Refining a nanobody against a DUF523 domain-containing protein

Our target is a bacterial DUF523 domain-containing protein, with this sequence: MRILVSACLMGLCTRYDGGHCENEELISLGTRHTLIPVCPEQLGGLPTPRVPCERVGDAILSKDGTDHTAAFERGAAEAFKLYKISGCAAAVLKARSPSCGKGPIYDGSFTGKLTDRAGVFAQKLLDAGIQVYDEGEISQIKY

The starting nanobody, numbered sequentially along its chain rather than by an antibody scheme, is: EVQLVESGGGVVQPGGSLRLSCVASRIIFGSYDFAWYRQTPGNQRDWLATINDDGSTSYADSVKGRFTVSRDNAKNTVYLQMNSLRPEDTALYYCRDDKKGYWGQGTLVTVSS

Predicted starting complex, target first:
Amino acid sequence: MRILVSACLMGLCTRYDGGHCENEELISLGTRHTLIPVCPEQLGGLPTPRVPCERVGDAILSKDGTDHTAAFERGAAEAFKLYKISGCAAAVLKARSPSCGKGPIYDGSFTGKLTDRAGVFAQKLLDAGIQVYDEGEISQIKY
Amino acid sequence: EVQLVESGGGVVQPGGSLRLSCVASRIIFGSYDFAWYRQTPGNQRDWLATINDDGSTSYADSVKGRFTVSRDNAKNTVYLQMNSLRPEDTALYYCRDDKKGYWGQGTLVTVSS
């Protein structure tokens, strides 16, 4: 089975702060399945490290109000293309991310509050009827 | 490894109230965020509420104003106070830790006249 995964969950240093969120359970899936890593924000042309962003209405903004929506939308489109071309059957994406979060995500206040929305890429997958899991749902993946 | 146990589910009439509890063990409780989810048959689990380690709270629109999440760090317990219950609130309710992603086994809430 081919599974698209957030690159930071595989230990790649693609987070906005230049860190990772390596998940041992996800990496162990790679012994039985093909894991295809993606960082939609990097595919959209954003650097690592980069300023953190949150979804505010229809836009993606950094705390200073700079609009990064176009980069996020480009990255989501490229990540979706990768999903299709690679013949993936599911995705495991980083929770709370403004790109990858399947919901909830941060609410745009930059205060740690959450809202019942999905990130830009995750929403694209959900709208296509694709099964999306976060790093806490790996045991629930249907094979 | 984290262990979460939910309790407090039951049968209640529309307009009624219930308080769910989730006792967590084998963790440094004060450093964890916790969430409540619910699941109806045939559907994915829906997020309802989160309480962060600093006590700040977030709610899904469908429950905002009716449900209140709280924590008692001395008792290693997270609560969900559910008021003004409706038949569509009937579901299996889960507690989840948002650090490691472990789930409890769930407690059933039935809202029925």

Nothing here is measured in a laboratory: every structure and every outcome is a computer prediction.

We begin with Asn52Asp in the binder's CDR2, where the asparagine hydrogen-bonds to the backbone of target Gly112. Under this replacement, the interface is predicted to become much weaker, so the starting design remains our reference, the best so far. The variant finds no reliable pose. Aspartate probably cannot donate the hydrogen bond, and its charge may be unwelcome beside a backbone carbonyl.

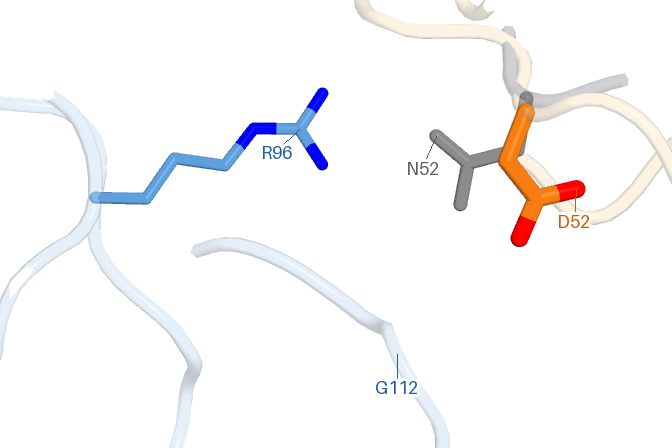
Asn52Asp near target Arg96 and Gly112, with the old side chain gray, the new one orange and target residues blue. The close-ups each come from a single predicted structure, whose polar contacts are dashed; the discussion ignores those that don't recur across predictions.

Next comes Asp33Asn in CDR1, where the aspartate forms a salt bridge with target Arg96. The variant behaves in the prediction as a severely compromised binder, again without a dependable pose. The shape has hardly changed, so the missing negative charge is the likely cause.

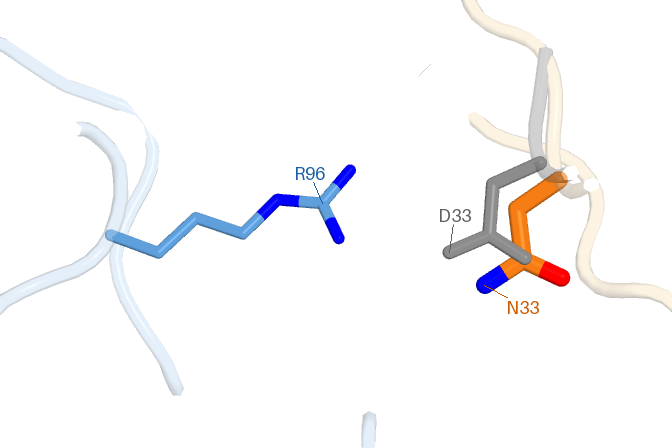
Asp33Asn beside target Arg96.

Back in CDR2, we try Thr57Gln. The threonine makes a backbone hydrogen bond with target Lys113. Seemingly, this variant's predicted affinity is higher, and it becomes the reference. Yet glutamine only grazes Lys113, and binder Ala60 loses its contact with target Asp116. The contacts do not explain the gain.

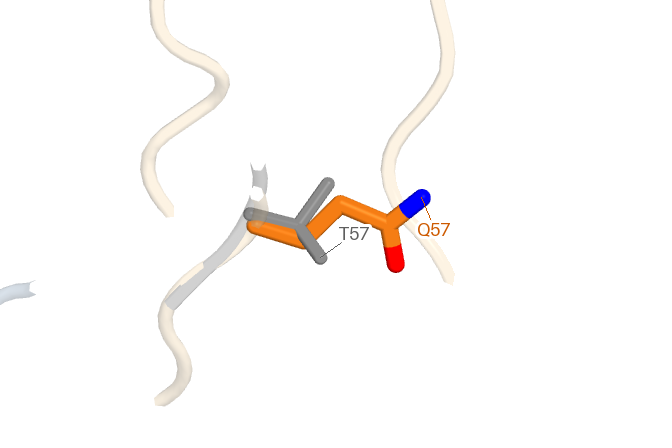
Thr57Gln, with no target residue near enough to draw.

Tyr32Ile changes a CDR1 residue that has no lasting contact with the target. It is likely an improvement, and we carry it forward. Isoleucine stays clear of the target too, but binder Ala60 settles against target Asp116 again. Any benefit is presumably indirect, perhaps through the shape of the loop holding Asp33.

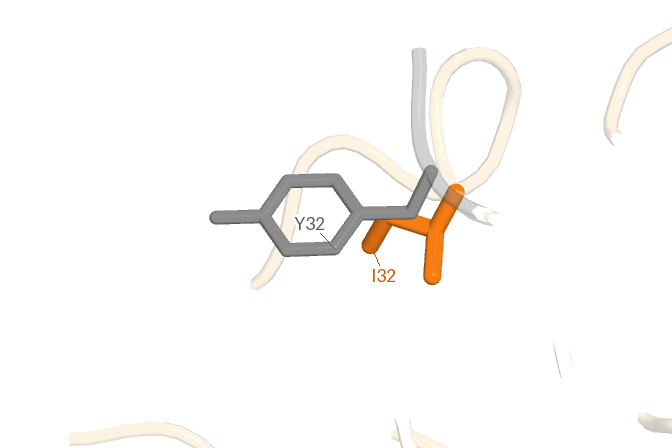
Tyr32Ile, with no target residue within drawing range.

Now take Lys100Asn, at a CDR3 position that makes no persistent target contact. After this replacement, the binder is expected to bind far more loosely. Asparagine touches nothing steadily either, but two framework contacts vanish: the hydrogen bond from Gln44 to the backbone of target Val132, and the packing of Arg45 on target Gln140. The lysine may help set how the nanobody sits.

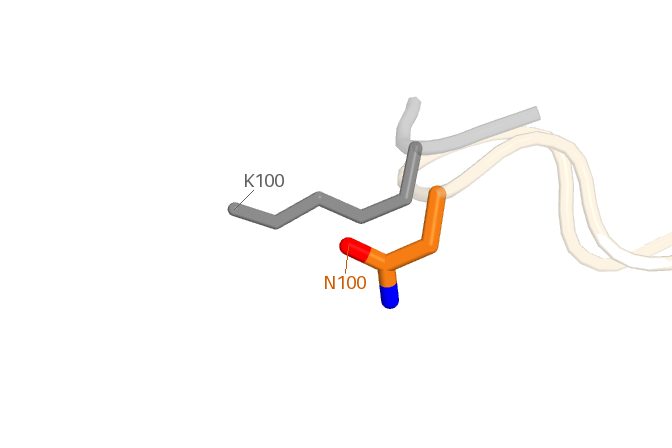
Lys100Asn, shown without target residues because none is close.

With Asp33Tyr, we return to the salt bridge with target Arg96. The modelled interface becomes weaker. Tyrosine rests against the arginine, while binder Ala60 leaves target Asp116. A ring can pair with a cation, which may be why this costs less than asparagine did, but it appears a poor substitute for charge.

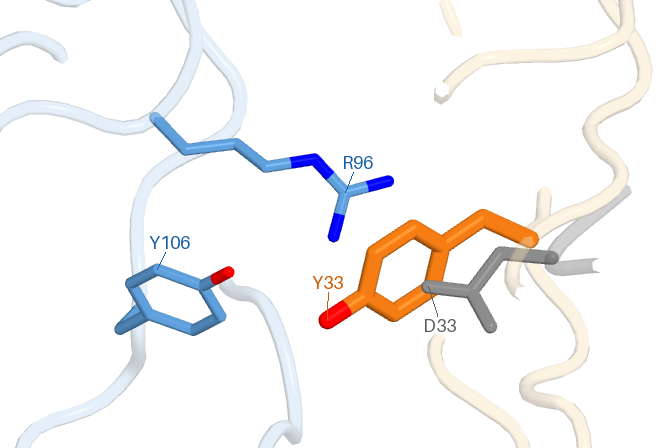
Asp33Tyr with target Arg96 and Tyr106.

Our next step is Ser58Ala in CDR2. The serine packs against target Leu114 and hydrogen-bonds to its backbone. This variant behaves as a badly compromised binder in the computation, with no trustworthy pose. Only a hydroxyl has gone, which suggests that its hydrogen bond anchors the loop.

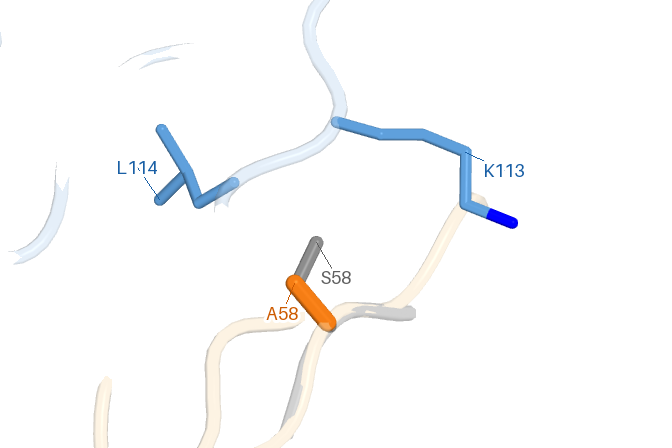
Ser58Ala laid onto the earlier design's pose, beside target Lys113 and Leu114.

Asn52Leu revisits the residue bonded to the backbone of target Gly112. Predicted affinity is lower than the reference's. Leucine packs against the glycine but cannot hydrogen-bond through its side chain. Both replacements here remove the amide, and a neutral substitute seems less disruptive than a charged one.

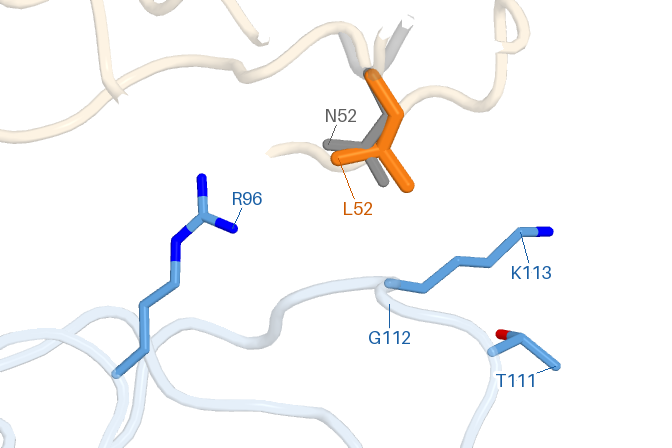
Asn52Leu among target Arg96, Thr111, Gly112 and Lys113.

In CDR3, Gly101Phe puts a ring where the binder only brushes target Gly136. This is likely an improvement, and it joins Thr57Gln and Tyr32Ile in the reference. Phenylalanine lies against target Glu135 and Gly136, plausibly covering surface that glycine left open. Elsewhere, binder Ala60 releases target Asp116, and binder Asp61 gains a backbone hydrogen bond to it, though that brings like charges close.

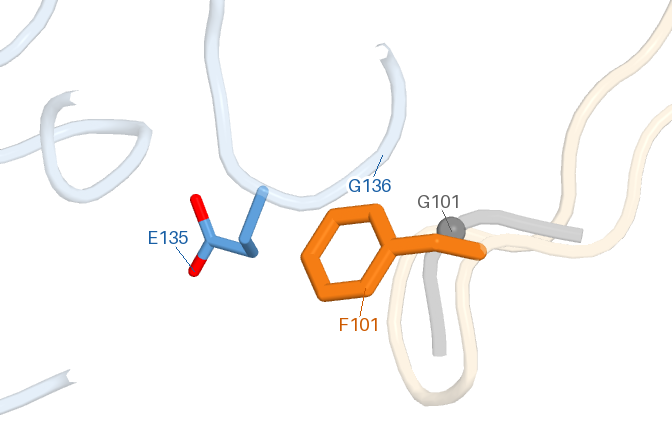
Gly101Phe next to target Glu135 and Gly136.

Nearby we try Asp98Phe, replacing a CDR3 aspartate that also forms a salt bridge with target Arg96. Afterward, the binder likely binds much more loosely. The phenylalanine makes a backbone hydrogen bond with that arginine and packs on it and on target Pro104 and Leu114, while binder Phe101 reaches target Ala95. But Asp33 loses its own salt bridge. Added packing apparently cannot repay leaving the arginine without either acidic partner.

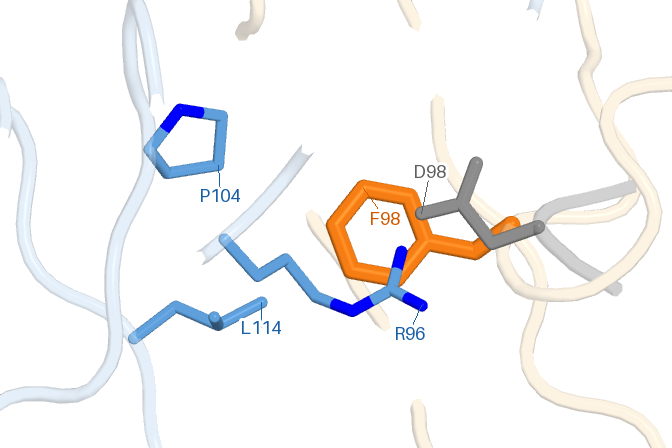
Asp98Phe with target Arg96, Pro104 and Leu114.

Phe101Ala trims the side chain lying on target Glu135 and Gly136. Under this replacement, the interface is computed to become weaker. Alanine touches only Gly136, and binder Asp61 loses its hydrogen bond to target Asp116. Like glycine, it is probably too small to cover the patch.

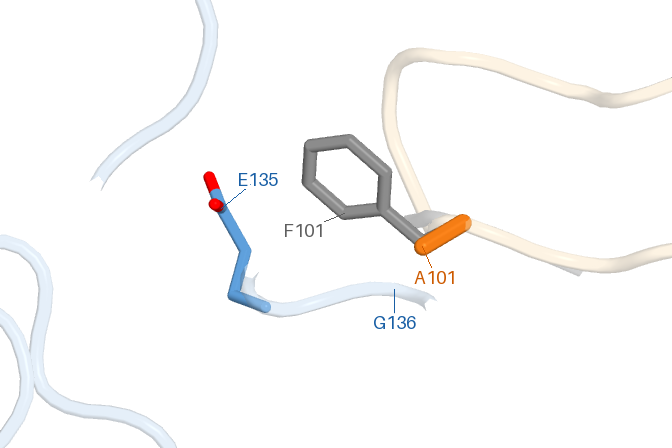
Phe101Ala beside target Glu135 and Gly136.

Then comes Ser58Arg, at the serine that touches target Leu114 and bonds to its backbone. The variant is predicted to be a heavily compromised binder, and no convincing pose emerges. Arginine may be too bulky here, but since alanine fares badly too, the lost hydroxyl is the simpler shared explanation.

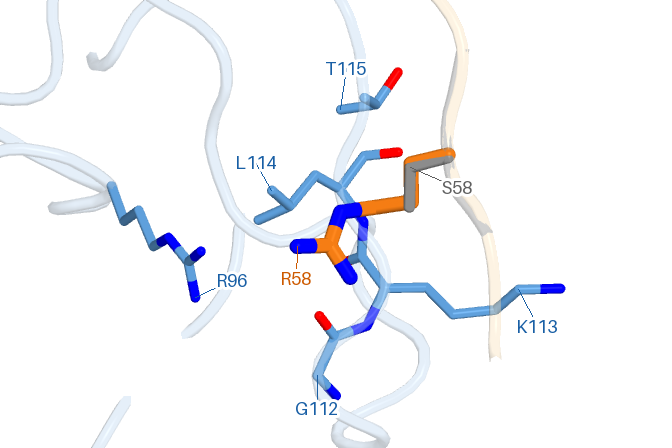
Ser58Arg laid onto the earlier design's pose, among target Arg96, Gly112, Lys113, Leu114 and Thr115.

Asp98Glu lengthens an acid that pairs with target Arg96. Predicted affinity is seemingly about the same, and we keep aspartate. Glutamate makes only glancing contact with the arginine, so this particular bridge looks dispensable. Unlike phenylalanine, glutamate keeps a negative charge nearby and leaves the Asp33 bridge intact, which may be what counts.

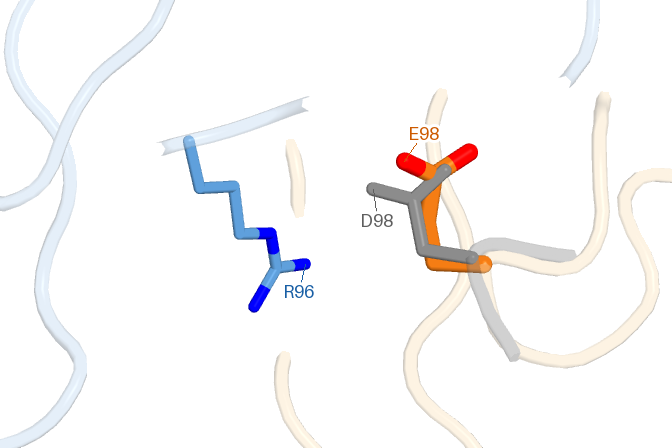
Asp98Glu near target Arg96.

We move to Ser56Ala in CDR2, where the serine just skims target Lys113. This is likely a wash, and the reference stands. Alanine skims the lysine in the same way, so this hydroxyl appears to contribute little.

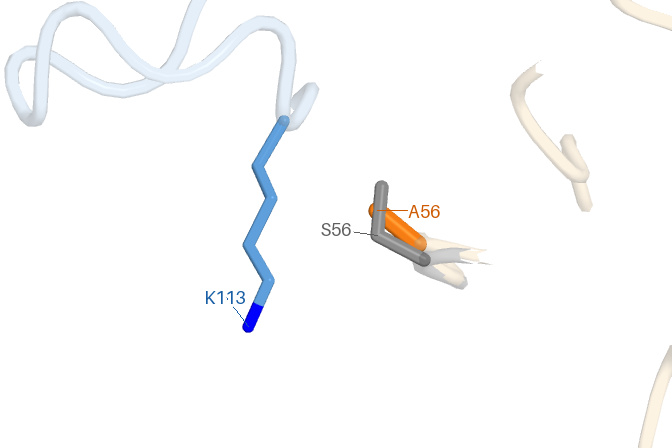
Ser56Ala beside target Lys113.

Ser56Asn puts an amide at that same light contact with target Lys113. After this step, the binder likely binds as before, and serine stays. Asparagine gains a hydrogen bond to the backbone of target Thr111, but it may merely trade bonds with water for a bond with protein.

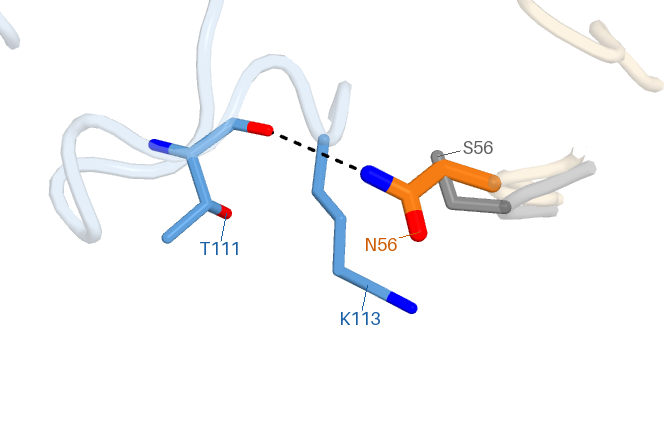
Ser56Asn with target Thr111 and Lys113.

Now consider Arg96Asn, at the binder's own Arg96 in CDR3, which forms a salt bridge with target Asp134. The predicted interface becomes far weaker, and the pose is no longer reliable. A short, neutral side chain presumably lacks both the reach and the charge for this acidic target loop.

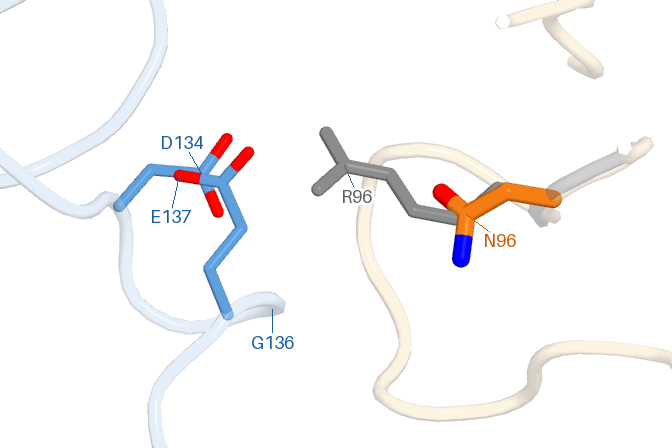
Binder Arg96Asn laid onto the earlier design's pose, near target Asp134, Gly136 and Glu137.

Phe101Ile exchanges the ring on target Glu135 and Gly136 for a branched side chain. The variant behaves in the prediction as a greatly compromised binder. Isoleucine still touches both residues, so the contacts do not account for it. Perhaps a flat ring fits here, whereas branching near the backbone strains a loop that tolerates alanine better.

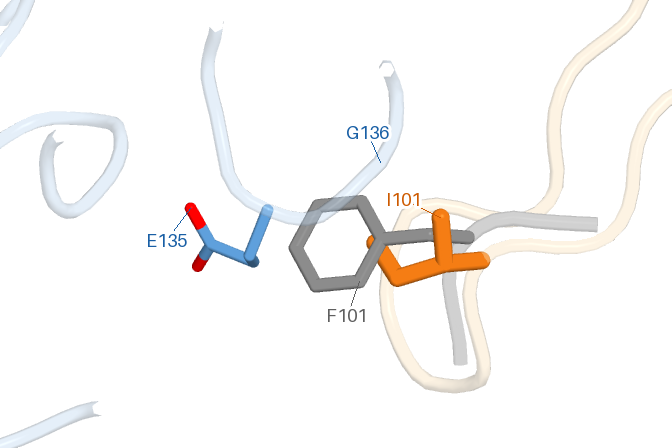
Phe101Ile against target Glu135 and Gly136.

Ser56Glu places an acid where serine lightly meets target Lys113. Its predicted affinity seems the same as the reference's, and we do not adopt it. Glutamate packs on the lysine and forms a salt bridge with it, and binder Phe101 picks up target Ala95. At the rim of an interface, water may blunt such an attraction.

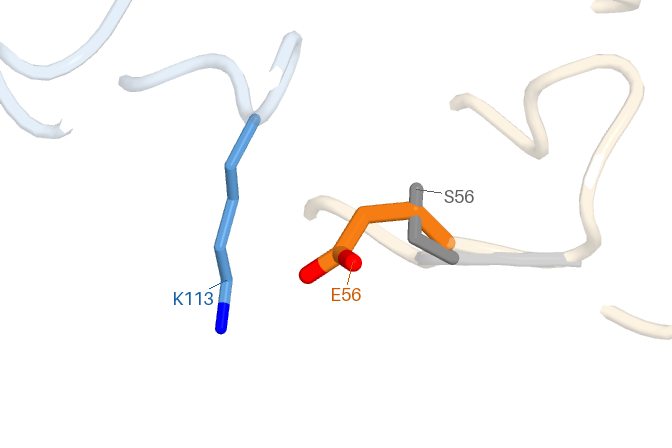
Ser56Glu next to target Lys113.

The best design overall is therefore Tyr32Ile/Thr57Gln/Gly101Phe, predicted to bind far better than the start, with a confidently modelled interface. Its sequence is: EVQLVESGGGVVQPGGSLRLSCVASRIIFGSIDFAWYRQTPGNQRDWLATINDDGSQSYADSVKGRFTVSRDNAKNTVYLQMNSLRPEDTALYYCRDDKKFYWGQGTLVTVSS

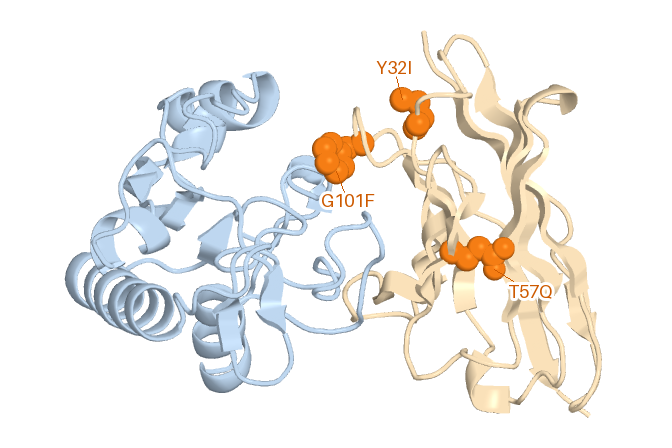
The final complex, with the target pale blue, the binder pale orange and the side chains that differ from the start as orange spheres.

So what does this target want? The predictions favor opposite charges at two sites: binder Asp33 against target Arg96, supported by either acid at binder position 98, and binder Arg96 against target Asp134. They favor polar side chains that bond to the target's backbone, Asn52 for Gly112 and Ser58 for Leu114, and an aromatic ring at binder position 101 over target Glu135 and Gly136. Binder Trp47 and Thr50 pack on target Leu114, and Gln44, Arg45, Asp61 and Trp103 add framework contacts, though none of these is varied here.

The predictions also favor binder Ile32, Gln57 and Lys100, despite their having little or no contact, while position 56 accepts every replacement tried without gain. They argue against neutralizing the key charges, removing the backbone-binding groups, putting a bulky ring at position 98, or using a small or branched residue at position 101. On this surface, an extra contact does not by itself mean tighter predicted binding.